Biochemist: The target is an HMA domain-containing protein from Pseudomonadota, possibly just one domain of it: MPLTTDLCFTVPDMDCGGCVRSITEAIHHLDPAAKVEADLETKLVSIGGVADAKAYAKAIEDAGFTAEPKA

The starting minibinder is: SPEAEREIREAFERAVEIYRETAEANGGSPEVREDAKGAFKHHFRAMSFMYALQGRRELVELLKELIRRMDRVMP

The predicted pose of the binder on its target:
């Protein structure tokens, strides 16, 4: 718990509030306690949780979006 | 499966038809059009996630392609 690092993804096709809900649901399926914050203007999704970046990216991709890790 | 692929494509065609009818019935309001397109994208994304849980990668890719196409066919 103490070493939680927020991971950030660019999701270019996140274009509406429903998209945020879909992404959040996909991430919570993988990591139910994850903190997910999304910004529709910047297309950024920030995830604070216990899984790694590849797992979160896959969850976003499986939900029908494109996920690009932010450096 | 060819059957699931056909059903997905048929659902997409119905979605485009419903979108067009909804947009026209409401005077082409930009707000109504964006709401309708968003609802269809959400629905197809839910299907993508469902098939991903089943390991059906080919259907996930099909659904992602159709979702991208919605931007063109649901202006």
């Amino acid at each position: 718990m103490p070493l939680t690092t927020d991971l950030c993804f660019t999701v270019p096709d996140m274009d509406c509030g429903g998209c945020v809900r879909s992404i959040t649901e996909a991430i919570h399926h993988l990591d139910p306690a994850a903190k997910v914050e999304a910004d529709l203007e910047t297309k950024l999704v920030s995830i604070g949780g216990v899984a790694d970046a590849k797992a979160y990216a896959k969850a976003i991709e499986d939900a029908g979006f494109t996920a690009e890790p932010k450096a | 499966s060819p059957e699931a692929e056909r059903e997905i494509r048929e659902a997409f065609e119905r979605a485009v038809e419903i979108y067009r009818e909804t947009a026209e019935a409401n005077g082409g309001s930009p707000e109504v059009r964006e709401d309708a397109k968003g609802a269809f994208k959400h629905h197809f994304r839910a299907m993508s996630f469902m098939y991903a849980l089943q390991g059906r990668r080919e259907l996930v890719e099909l659904l992602k392609e159709l979702i991208r196409r919605m931007d063109r066919v649901m202006p």

Structural biologist: All the structures and binding changes we discuss are computed predictions, not experimental observations.

Biochemist: What happens with Phe49→Ile, in the binder's second helix?

Structural biologist: Computed binding goes down, so the starting design remains our reference, the best design so far. Neither sequence can be placed reliably on the target, which leaves no contacts to explain the drop.

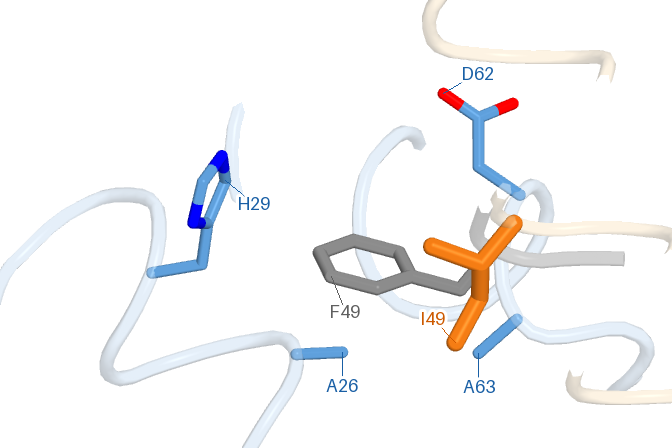
Phe49→Ile, with the old side chain in gray, the new one in orange, and target Ala26, His29, Asp62 and Ala63 in blue. Here and below, any dashes link polar atoms that lie close in one sampled model; the discussion ignores those that don't recur across predictions.

Biochemist: And His42→Gln, in the same helix?

Structural biologist: It scores far above the start and becomes the reference. The binder now has a well-defined position, with Gln42 resting against target Cys16 and Cys19 and hydrogen bonding to target Ser22 and the backbone of Gly18. Glutamine's flexible arm and amide tip probably fit these polar groups better than a rigid histidine ring.

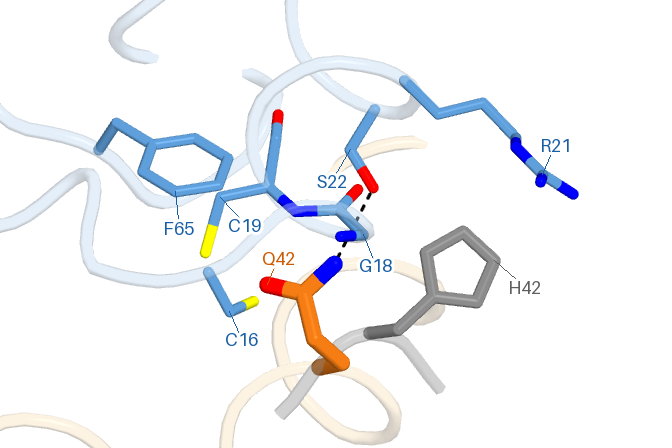
His42→Gln, with target Cys16, Gly18, Cys19 and Ser22.

Biochemist: What about His43→Gln in helix 2 with Arg72→Glu in helix 3?

Structural biologist: The pair is expected to enhance affinity, and both swaps are carried forward. Neither position makes a lasting contact with the target before or after, so the interface doesn't explain the gain, and I can't assign it to either swap.

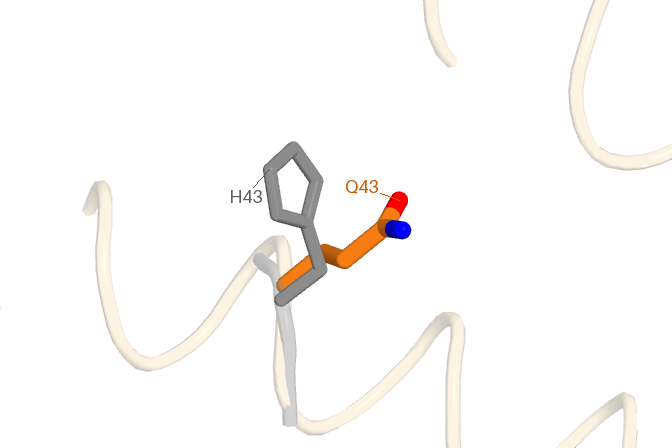
His43→Gln, with no target residue near enough to show.

Biochemist: How does Ala25→Glu in helix 1 fare alongside Arg33→Lys in helix 2?

Structural biologist: Computed binding is essentially unchanged, and the reference stays. One swap adds a negative charge and the other preserves a positive one, but none of these side chains consistently engages the target.

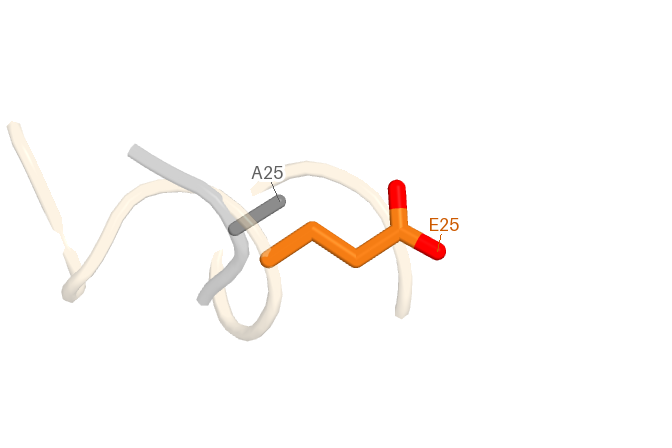
Ala25→Glu, with no target residue in drawing range.

Biochemist: What does Ser48→Leu do in helix 2?

Structural biologist: It sends computed binding sharply down, so serine stays. In the reference, Ser48 hydrogen bonds to the backbone of target Asp62; with leucine, the binder's placement becomes uncertain. Leucine has no hydroxyl to make that bond, and it may be too bulky so close to the target's main chain.

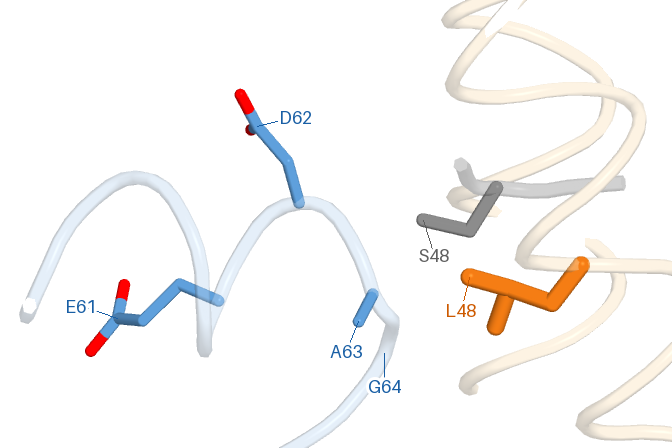
Ser48→Leu, with target Glu61, Asp62, Ala63 and Gly64.

Biochemist: And Ala36→Leu, earlier in that helix?

Structural biologist: It scores about level with the reference and isn't kept. Neither alanine nor leucine holds a contact with the target there, so the added hydrophobic bulk seems to offer the interface nothing.

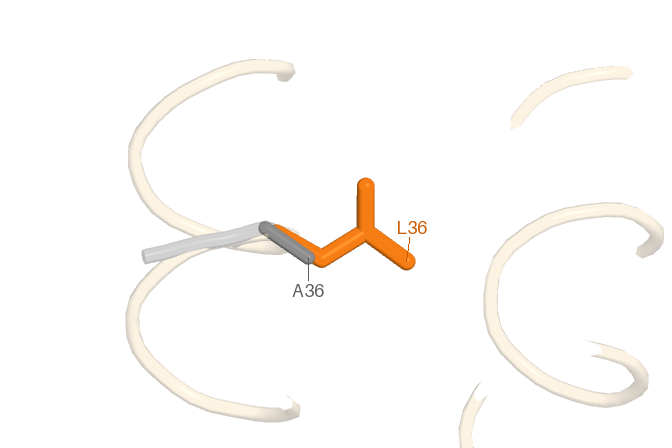
Ala36→Leu, with no target residue close enough to appear.

Biochemist: Suppose helix 3 takes both Arg57→Glu and Lys64→Gln.

Structural biologist: That variant scores far below the reference and is set aside. Binder Arg57 forms a salt bridge with target Asp62, despite lying near the target's positive Lys58, and binder Lys64 forms one with target Glu61. The variant has no dependable bound arrangement. Reversing one charge and removing the other probably spoils the match to this acidic patch, though their shares can't be separated.

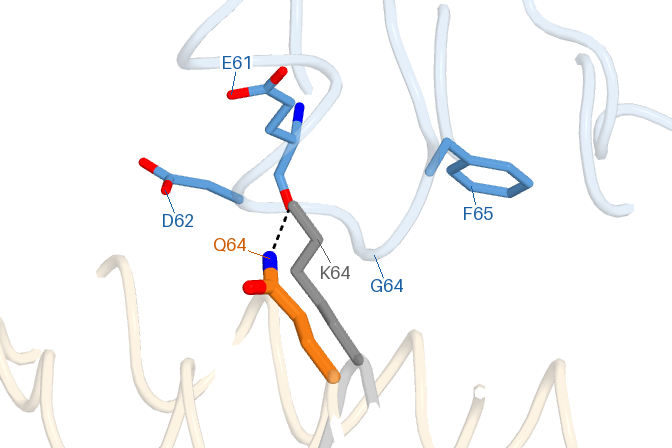
Lys64→Gln, with target Glu61, Asp62, Gly64 and Phe65.

Biochemist: Then how about Gly38→Val in helix 2 with Arg68→Lys in helix 3?

Structural biologist: Computed binding goes up, making this the new reference. Gly38 has no steady partner, whereas Val38 nestles against target Asp15 and Cys16. Neither arginine nor lysine at 68 makes a lasting target contact. The new packing makes valine the likelier contributor, but this variant doesn't isolate it.

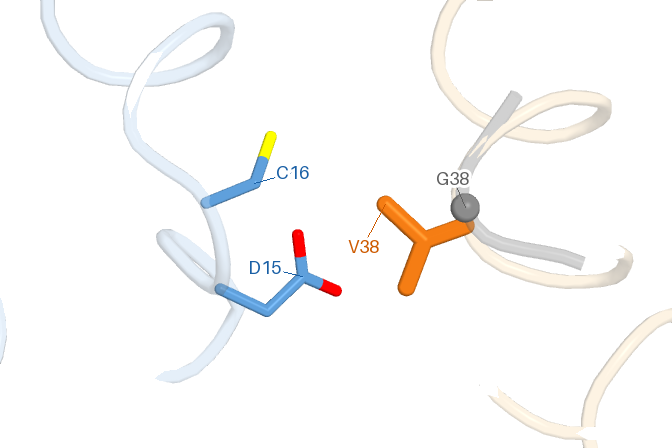
Gly38→Val, with target Asp15 and Cys16.

Biochemist: What comes of Gln42→Arg with Arg45→Leu, both in helix 2?

Structural biologist: They are expected to reduce affinity greatly, and neither is kept. In the reference, Gln42 meets target Cys16, Cys19 and Ser22. Binder Arg45 forms a salt bridge with target Asp15, hydrogen bonds to the backbone of Asp13, and lies against Gly64 and Phe65. The variant can't be positioned reliably. Leucine lacks arginine's polar groups, and arginine may be too long at 42; either could be responsible.

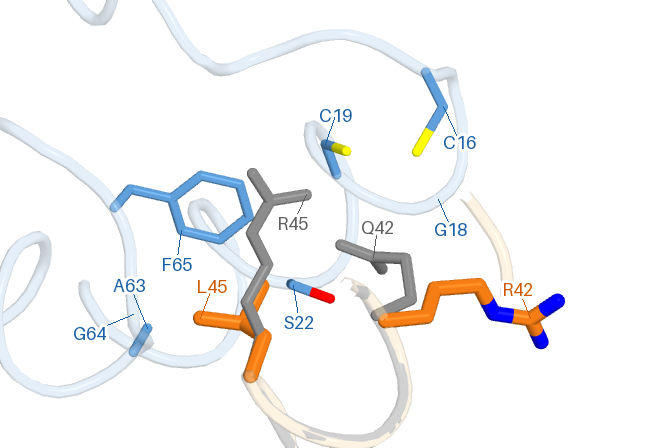
Gln42→Arg and Arg45→Leu overlaid on the earlier design's pose, with target Cys16, Cys19, Ser22, Gly64 and Phe65.

Biochemist: And Gln42→Asp combined with Arg57→Glu?

Structural biologist: Computed binding drops steeply, so the reference holds. The shorter Asp42 only grazes target Cys16 and Cys19 and loses the hydrogen bond to Ser22. Binder Glu57 gains a salt bridge with target Lys58, but now faces a like charge in Asp62, arginine's former partner. Poor reach, repulsion or both may outweigh the new bridge.

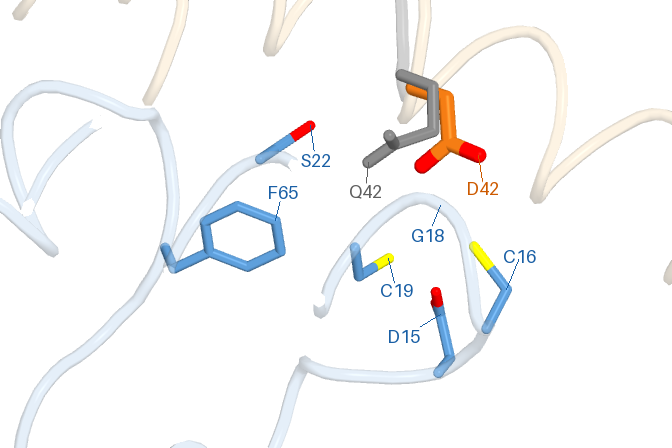
Gln42→Asp, with target Asp15, Cys16, Cys19 and Ser22.

Biochemist: Where does Phe49→Val with Arg57→Lys land?

Structural biologist: It scores far below the reference and is dropped. Binder Phe49 sits against target Ala26, His29 and Ala63, while its backbone hydrogen bonds to that of Asp62. No trustworthy complex emerges for the variant. Valine probably covers too little of that surface, though lysine, despite keeping the charge, may also fail to reproduce Arg57's bridge to target Asp62.

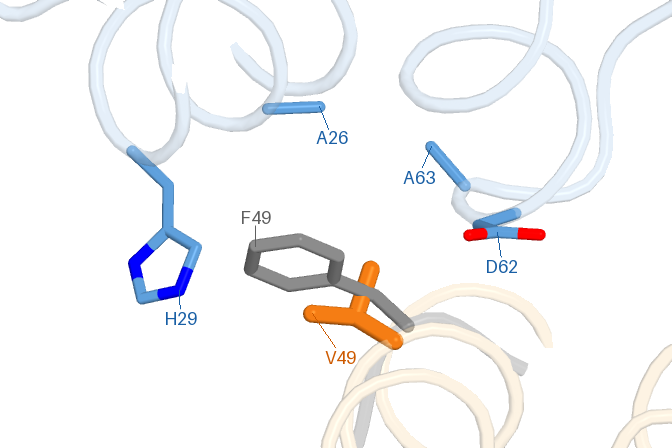
Phe49→Val, with target Ala26, His29, Asp62 and Ala63.

Biochemist: What about Gln42→Leu together with Arg45→Tyr?

Structural biologist: A large loss of affinity is expected, and the reference is unchanged. The variant's binding position is unclear. Leucine can't replace glutamine's hydrogen bond to target Ser22, nor can tyrosine form a salt bridge with target Asp15, so lost polar contacts are a plausible cause.

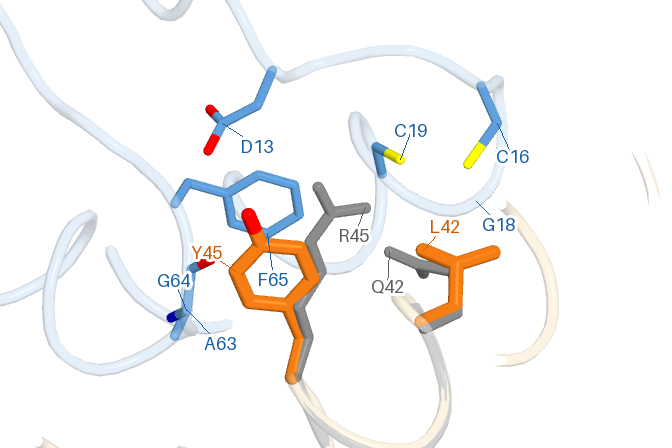
Arg45→Tyr and Gln42→Leu overlaid on the earlier design's pose, with target Asp13, Cys16, Cys19, Gly64 and Phe65.

Biochemist: And Arg45→Trp by itself?

Structural biologist: Computed binding goes far down, so arginine stays. This swap alone is enough to leave the binder without a clear placement. Tryptophan offers plenty of surface for target Gly64 and Phe65, but it is rigid and uncharged. That suggests the site depends on arginine's shape and its bonds to target Asp13 and Asp15.

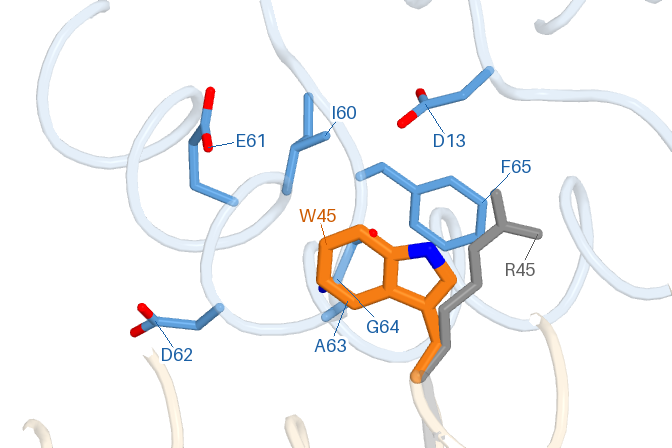
Arg45→Trp overlaid on the earlier design's pose, with target Asp13, Ala63, Gly64 and Phe65.

Biochemist: How does Gln42→Phe do with Ala52→Arg, further along helix 2?

Structural biologist: The variant scores far below the reference and isn't adopted. Gln42 normally contacts the two target cysteines and Ser22, and binder Ala52 tucks against target Asp62; after the swaps, the binder's placement is unresolved. Phenylalanine lacks the hydrogen-bonding amide, and arginine, although opposite in charge to Asp62, may not fit where alanine does.

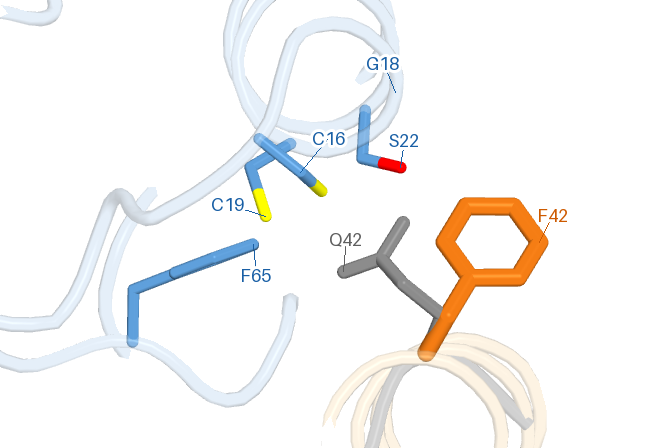
Gln42→Phe overlaid on the earlier design's pose, with target Cys16, Gly18, Cys19, Ser22 and Phe65.

Biochemist: What is the effect of Val38→Ser?

Structural biologist: It is expected to reduce affinity, so valine remains. Serine only brushes target Asp15 and Cys16, and binder Arg45 also loses its salt bridge to Asp15. I infer that valine both supplies packing and helps hold that neighboring charge pair together.

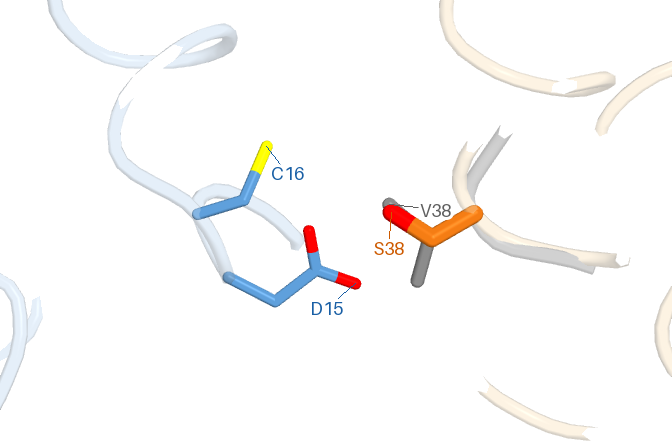
Val38→Ser, with target Asp15 and Cys16.

Biochemist: And Arg45→Val, paired with Ile67→Val in helix 3?

Structural biologist: Computed binding falls a long way, and both swaps are discarded. The variant has no reliable position on the target. Ile67 only skims target Gly64 in the reference, while Arg45 reaches target Asp13, Asp15, Gly64 and Phe65. Losing arginine is the likelier cause, though a contribution from position 67 can't be excluded.

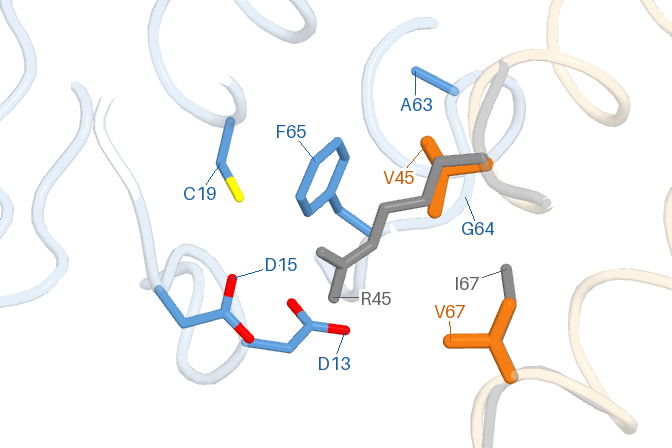
Arg45→Val and Ile67→Val overlaid on the earlier design's pose, with target Asp13, Asp15, Gly64 and Phe65.

Biochemist: Which design comes out best overall?

Structural biologist: The one carrying Gly38→Val, His42→Gln, His43→Gln, Arg68→Lys and Arg72→Glu. It scores far above the start and has a confidently predicted interface: SPEAEREIREAFERAVEIYRETAEANGGSPEVREDAKVAFKQQFRAMSFMYALQGRRELVELLKELIKRMDEVMP

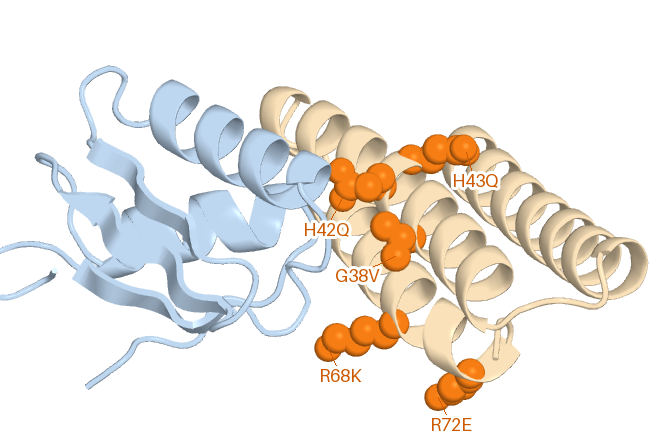
The final complex, with the target in pale blue, the binder in pale orange, and side chains that differ from the start as orange spheres.

Biochemist: So what does this target want from a binder?

Structural biologist: The predictions favor an interface carried by binder helix 2. They prefer glutamine at 42 to meet target Cys16, Cys19 and Ser22, arginine at 45 to bond with target Asp13 and Asp15, and a compact hydrophobic valine at 38 against target Asp15 and Cys16. Further along, they favor a small hydrogen-bonding serine at 48 for the target Asp62 backbone, and aromatic phenylalanine at 49 against target Ala26, His29 and Ala63.

The best design also keeps a small Ala52, with positive Arg57 and Lys64 on helix 3 facing target Asp62 and Glu61, though the evidence for these comes only from paired swaps. The predictions argue against bulk at 48, smaller branched side chains at 49, serine at 38, stripping the positive charges opposite the acidic patch, and replacing Gln42 or Arg45.